The binder covers a largely helical surface on an inositol monophosphatase family protein from Nocardiopsis, where nonpolar side chains lie between glutamates. It is a 74-residue minibinder and meets this surface with its third and fourth helices.

Target sequence: PPRPAPPGRGVLTDNTPGPEGIARRVGDRFGYGGYLESGSISLKLCLVAEGSAHLFVKDVPVRDWDVAAPALVLEEVGGLVTRLDGSPFDYRGPYEHTGLVGAADPAACRAVSDWLGC

Starting binder: MSLIDEFAKASSRDEFRESIEQLKASAKKRGRPRLLRVLKFFEFAIDGIDDDEEARKMFRIFARVLRRVAEAEQ

Backbone model:
């Protein structure tokens, strides 16, 4: 089932020591007060899937094949991964996209994408 | 102790791979296709982690994901 972030205590994950760029903006807007540093896209999506984090958002180019398997993992536990604009990864092309949103609660994916205006 | 609990105790790549094979066999026998798919991904993902200490951290993360998938698949 979906796992909504607790108000004010949601945990973001990204690859910097503290939230920067889009992660900081989203964290400030939606009240994500926690943060976990981790390296790869696969690791960060697994952290969301297992419950240590609630949200991973990135606005750098990503490729379908780097996202496909970890997205399936997150979806198997009730989460969701979308493109930054909220559209699904359908893996039929284009094969490179600007960013992604991965969340323990699918509603968070839509909220972030709506706010970003993509 | 469940097979997932034994998996969580893996301390080396060889132990991880042995546990993965046992879990895959159990998932196939019990008709757990979601669990099997996640196990195959973890097997692939761990081969991409060169550092043994990072891999060991991932074993524990993977175990927690596996428990959630097993609960969801029932």
């Amino acid at each position: 089932p979906p796992r909504p972030a607790p108000p004010g205590r949601g945990v973001l994950t990204d690859n910097t020591p503290g939230p920067e760029g889009i992660a900081r903006r989203v964290g400030d807007r939606f009240g994500y007060g926690g943060y976990l540093e981790s390296g790869s896209i696969s690791l960060k999506l697994c952290l969301v899937a297992e419950g240590s984090a609630h949200l991973f958002v990135k606005d750098v180019p990503v490729r379908d094949w780097d996202v496909a398997a970890p997205a399936l993992v997150l979806e198997e536990v009730g989460g969701l991964v979308t493109r930054l604009d909220g559209s699904p990864f359908d893996y039929r092309g284009p094969y490179e996209h600007t960013g992604l949103v991965g969340a323990a609660d699918p509603a968070a994916c839509r909220a972030v994408s709506d706010w970003l205006g993509c | 102790m469940s097979l997932i609990d034994e998996f969580a105790k893996a301390s080396s790549r060889d132990e991880f791979r042995e546990s993965i094979e046992q879990l895959k066999a159990s998932a196939k026998k019990r008709g757990r296709p979601r669990l099997l798919r996640v196990l195959k991904f973890f097997e692939f993902a761990i081969d991409g982690i060169d550092d043994d200490e990072e891999a060991r951290k991932m074993f524990r993360i993977f175990a927690r994901v596996l428990r959630r998938v097993a609960e969801a698949e029932q």

All structures and outcomes here are computed, and none has been confirmed by experiment. Every replacement is in the binder, and each trial is compared with the working design, the best one so far.

Trial 1. What do M58F, I61R and V69M do together? On helix 4, M58 touches target L43, I61 lies against target C46, L47 and E50, and V69 grazes target V77.

Result: Predicted affinity falls, and the starting design stays. The model finds no reliable placement for the variant. A charged arginine may suit the partly nonpolar site at 61 poorly, but the three effects cannot be separated.

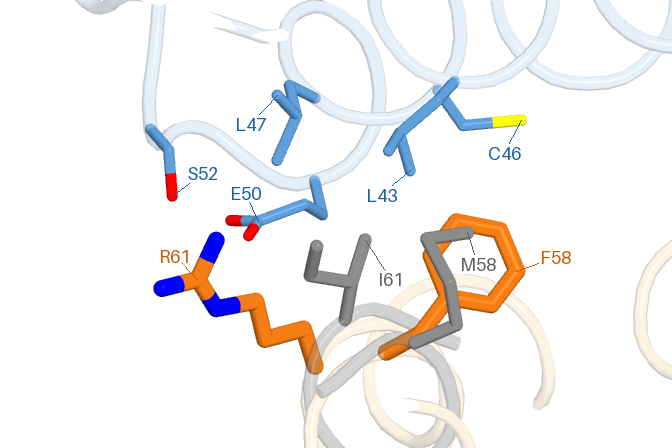
Binder I61R and M58F near target L43, C46, L47 and E50, with old side chains gray, new ones orange and target residues blue. Only one of the repeated predictions is pictured each time, with dashes for its possible hydrogen bonds; the text follows the consensus of the predictions, so the two can differ.

Trial 2. How does V65E fare, where the helix 4 valine rests on target A49 and E50?

Result: It is predicted to weaken binding and is dropped. Again no dependable pose emerges. A likely reason is that glutamate puts negative charge into a nonpolar contact, right beside the target's acidic E50.

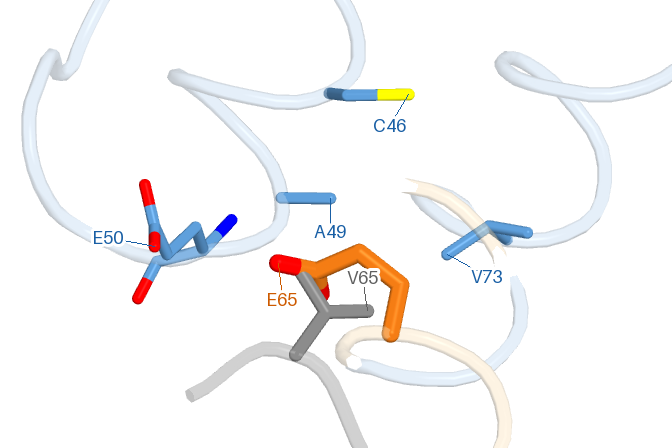
Binder V65E with target C46, A49, E50 and V73.

Trial 3. What follows from A45I, at a helix 3 alanine with no lasting target contact?

Result: Predicted affinity rises sharply, and this becomes the working design. I45 meets target A69 and P70, probably filling nonpolar space that alanine cannot reach. The pose shifts: binder F41 leaves those residues and picks up target L72, while binder V38 touches target E76 and binder R34 hydrogen-bonds to its backbone.

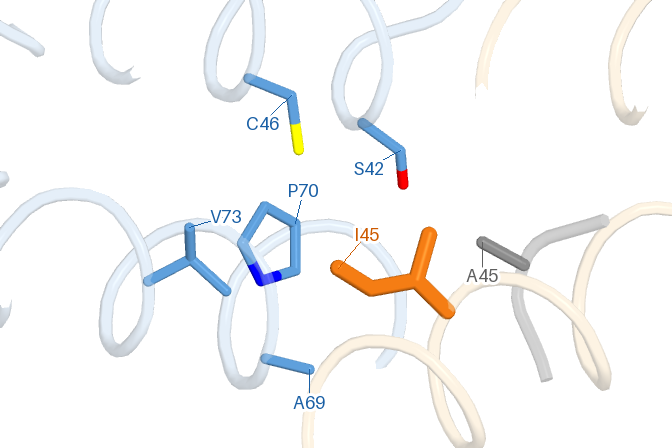
Binder A45I with target S42, C46, A69, P70 and V73.

Trial 4. What if I61V and V65I exchange two helix 4 side chains? I61 now touches target L43, C46, L47 and E50, and V65 touches target A49 and E50.

Result: The pair is predicted to be beneficial, and both are kept. V61 gives up only target L43, while I65 adds target C46 and V73. Moving a little bulk one turn along the helix seems to improve the fit, though neither replacement is tested alone.

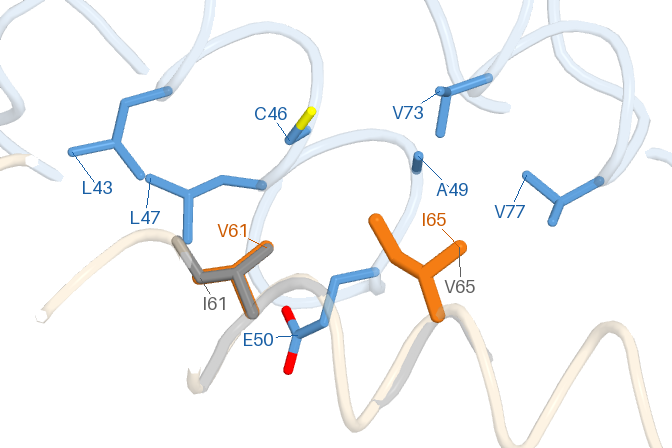
Binder V65I and I61V among target L43, C46, L47, A49, E50 and V73.

Trial 5. What is the effect of E54K with I65V? On helix 4, E54 hydrogen-bonds to the side chain and backbone of target S40 and touches target L43. I65 contacts target C46, A49, E50 and V73.

Result: The variant is much less likely to bind, by the model, and is discarded. It sits differently, with K54 at target E50 and S52, and V65 at target L72, V73 and E76. Lysine cannot accept hydrogen bonds as glutamate does, so a lost anchor may contribute, as may the smaller residue at 65.

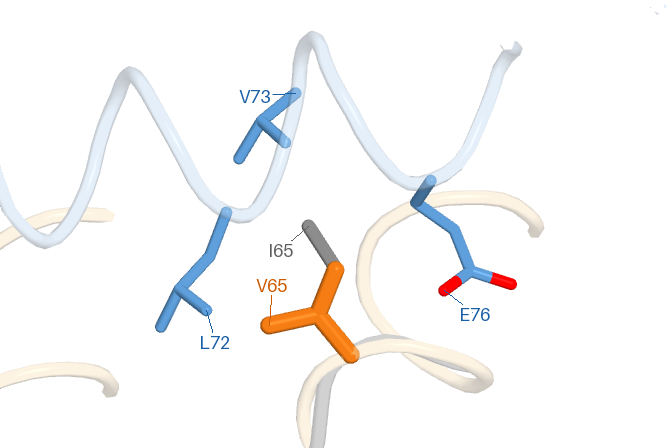
Binder I65V with target L72, V73 and E76, the old binder laid onto the new pose.

Trial 6. Does R68K matter? This helix 4 arginine lies against the like-charged target R3 and hydrogen-bonds to the backbone of target A49.

Result: It is predicted to be neutral, so arginine stays. K68 keeps the hydrogen bond and trades target R3 for E50, while binder R34 settles against target E76. Either long, positive side chain appears to serve.

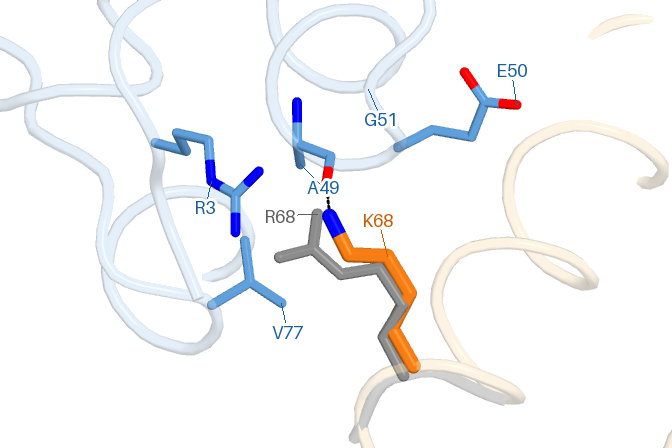
Binder R68K with target R3, A49, E50 and G51.

Trial 7. How does the interface take V61Q, where valine sits against target C46, L47 and E50?

Result: Predicted affinity falls steeply, and V61 is retained. Glutamine keeps those neighbors and even hydrogen-bonds to the backbone of target L43. Contacts alone do not explain the loss, but burying a longer, polar side chain may cost more than that bond returns.

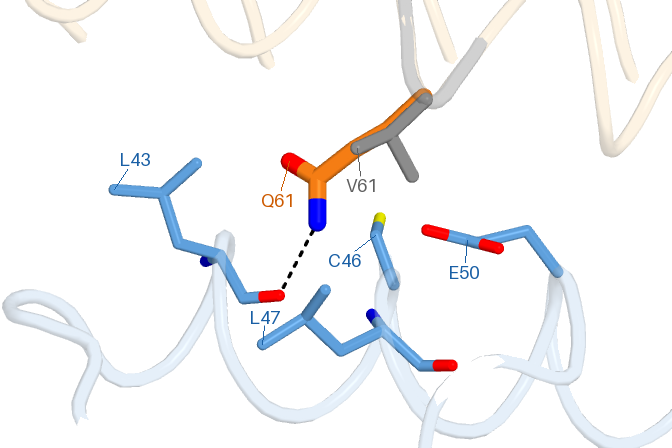
Binder V61Q with target L43, C46, L47 and E50.

Trial 8. What comes of combining V61M, R64N and I65V? V61 and I65 both touch target C46 and E50, and R64, between them on helix 4, forms a salt bridge with that glutamate.

Result: The combination is predicted to weaken binding greatly and is set aside. M61 keeps valine's partners, N64 offers target E50 only an uncharged hydrogen bond, and V65 loses target C46 and V73. Binder R68 also loses its bond to target A49. Weaker charge pairing and thinner packing could both contribute.

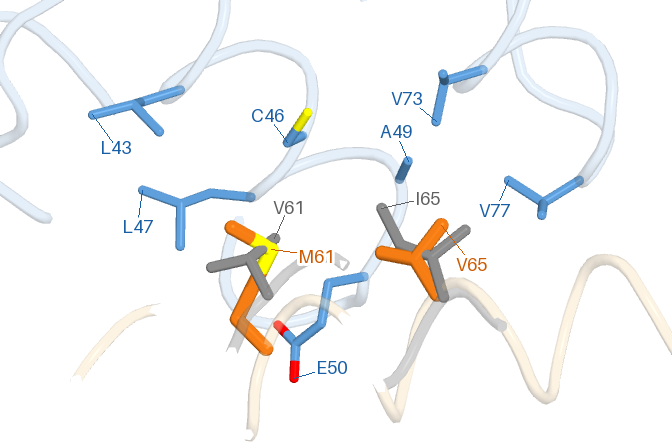
Binder I65V and V61M among target C46, L47, A49, E50 and V73.

Trial 9. What about V61L with I65P, at the positions that together cover target C46, L47, A49, E50 and V73?

Result: Predicted affinity drops a long way, and neither is kept. The variant cannot be placed with confidence. Proline lacks the backbone NH that a helix needs and plausibly distorts helix 4, leaving leucine's own effect unknown.

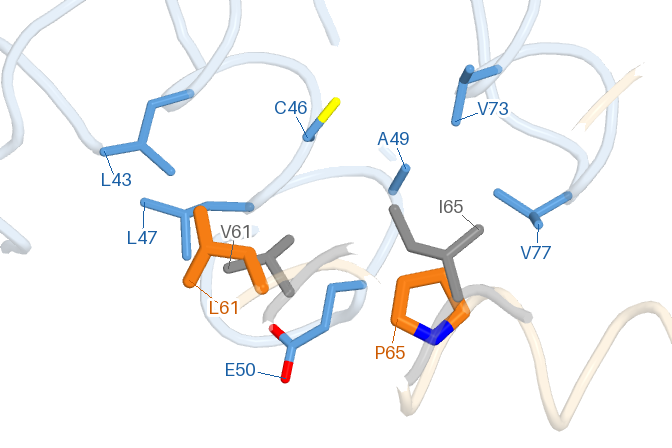
Binder I65P and V61L near target C46, L47, A49, E50 and V73, the variant laid onto the earlier design's pose.

Trial 10. What do F41Y and R68I change? F41, on helix 3, leans on target L72 and V73, while R68 contacts target R3 and the A49 backbone.

Result: Predicted affinity is about level, and the working design stands. Y41 keeps the same partners. I68 gives up arginine's contacts and touches target E50 and V77, suggesting that a positive charge is dispensable here.

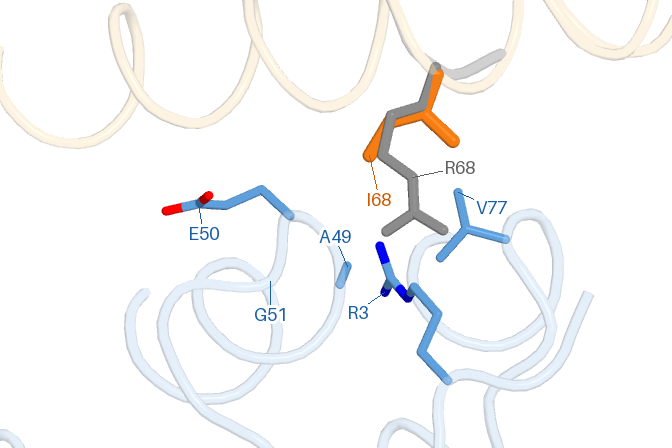
Binder R68I with target R3, A49, E50 and V77.

Trial 11. How do F41W and V61Y fare, when F41 touches target L72 and V73, and V61 touches target C46, L47 and E50?

Result: The pair is predicted to be strongly deleterious and is not adopted. W41 adds target E76, which binder R34 also lies against, and Y61 trades target C46 for L43. Binder I65 loses target C46, and binder R68 its bond to target A49. The larger rings may prop the surfaces apart.

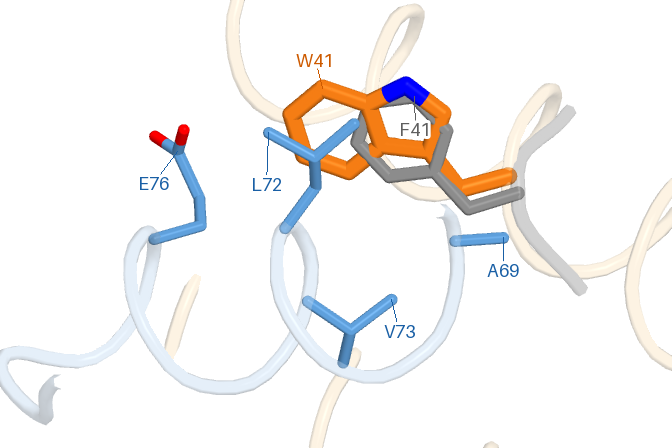
Binder F41W with target A69, L72, V73 and E76.

Trial 12. What happens with R34K, F41A and A72M? On helix 3, R34 makes a salt bridge and a backbone hydrogen bond with target E76, and F41 touches target L72 and V73. Binder A72, on helix 4, has no consistent contact.

Result: The variant is more likely to bind, by the model, and all three replacements carry forward. K34 preserves both links and lies against target E76, A41 touches target A69, and M72 reaches target P1 and V77. Methionine may extend the nonpolar interface while alanine lets helix 3 settle, but credit belongs to the group.

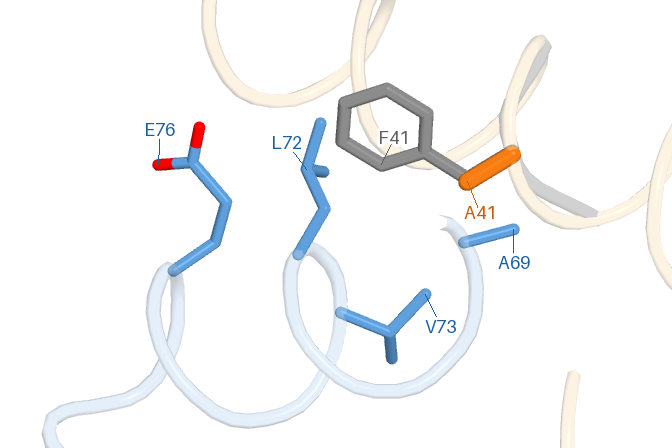
Binder F41A with target A69, L72, V73 and E76.

Trial 13. What do E54A, I65Y and R68Q do to helix 4? E54 hydrogen-bonds to target S40, I65 contacts target C46, A49, E50 and V73, and R68 lies against target R3.

Result: Predicted affinity falls substantially, so the working design is unchanged. A54 loses contact. Y65 trades target C46 for V77 and hydrogen-bonds to the V73 backbone, while Q68 bonds to target R3 and the E50 backbone. Binder K34 loses its polar links to target E76, and binder M72 leaves target V77. The new bonds apparently cannot offset the lost anchors.

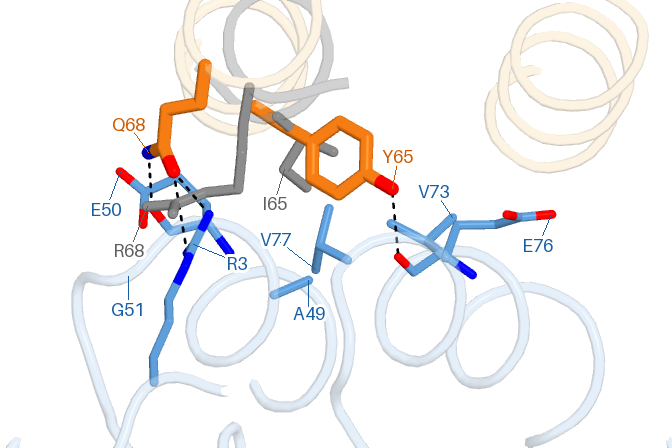
Binder I65Y and R68Q with target R3, A49, E50, V73 and V77.

Trial 14. How does R68K behave in this newer design, where arginine touches only target R3?

Result: Predicted affinity hardly moves, and R68 remains. Lysine touches target E50 and bonds to the target A49 backbone, while binder M58 loses target S42 and binder M72 loses target P1. Gains and losses may cancel.

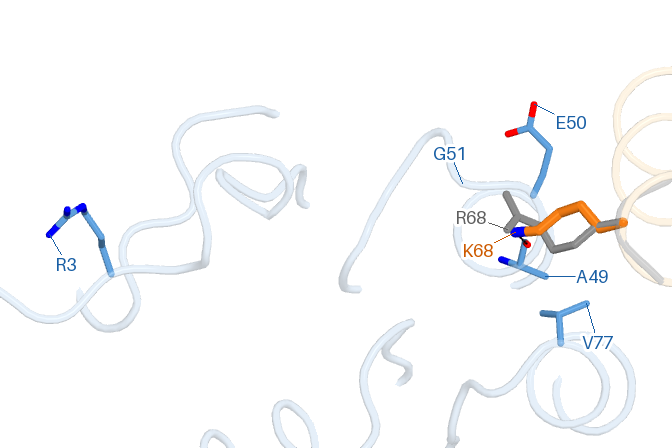
Binder R68K beside target R3, A49, E50 and V77.

Trial 15. What does D47A do, at a helix 3 aspartate without a stable target contact?

Result: The replacement is predicted to be neutral and is not kept. Alanine makes no steady contact either, which probably explains the indifference, although binder M58 loses target S42.

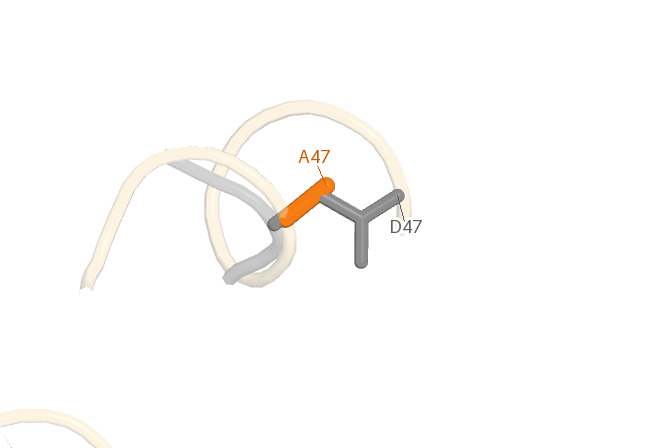
Binder D47A, with no target residue close enough to be drawn.

Trial 16. What follows from R37P, where the helix 3 arginine forms a salt bridge with target E76?

Result: It is predicted to weaken binding, and arginine is retained. Proline touches target L72, but the bridge is gone, and binder K34 also loses all contact with target E76. Removing the charge and straining the helix probably both loosen this region.

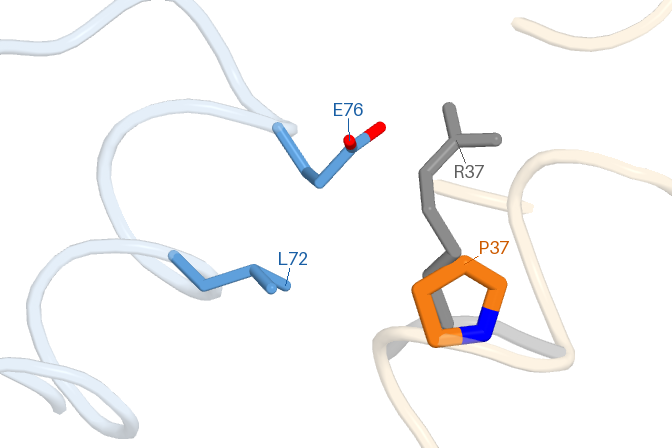
Binder R37P with target L72 and E76.

Trial 17. What do L35M and F44L do on helix 3? L35 has no regular target contact, and F44 rests on target A69.

Result: Predicted affinity is essentially unchanged, and neither is adopted. M35 makes no steady contact and L44 still touches target A69, so a smaller nonpolar side chain seems sufficient there.

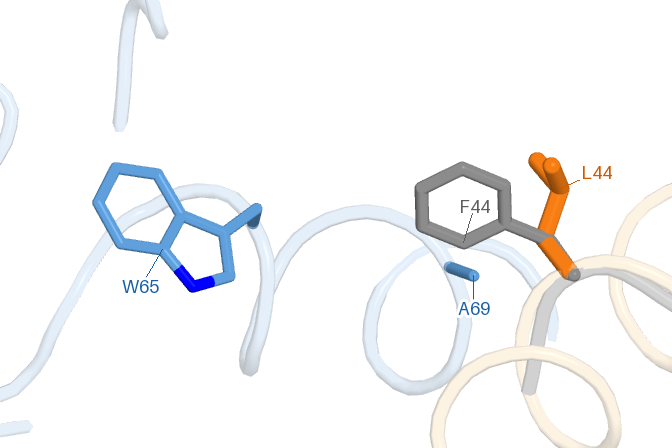
Binder F44L with target W65 and A69.

The best design overall comes from trial 12 and carries R34K, F41A, A45I, I61V, V65I and A72M. Its interface is modelled with confidence, and its predicted affinity is far above that of the start.

Final binder: MSLIDEFAKASSRDEFRESIEQLKASAKKRGRPKLLRVLKAFEFIIDGIDDDEEARKMFRVFARILRRVAEMEQ

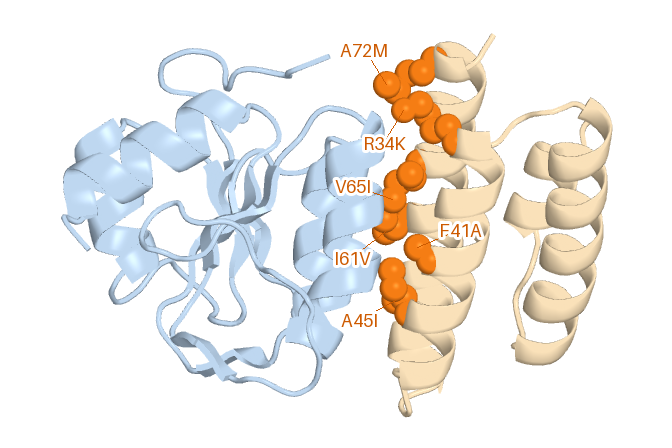
The whole final complex, with the target pale blue, the binder pale orange and side chains that differ from the start as orange spheres.

The predictions favor a closely fitted nonpolar center. Isoleucine at binder 45, against target A69 and P70, gives the clearest gain from a single replacement. Compact V61 and slightly larger I65 cover target C46, A49, E50 and V73. Binder M58 meets target S42, L43 and C46, binder F42 meets target V73, and binder M72 reaches target P1 and V77. Binder 41 needs no aromatic ring, at least alongside K34 and M72.

Around that center, the predictions favor positive side chains facing the target's glutamates, with binder K34 and R37 at E76 and binder R64 at E50, plus a hydrogen-bond acceptor at binder 54 for target S40. Binder positions 35, 44, 47 and 68 look tolerant of modest changes. The model argues against glutamine at 61, negative charge at 65 and proline at 37. Larger side chains at 61, and tyrosine or proline at 65, also look risky, though that evidence comes from combined replacements.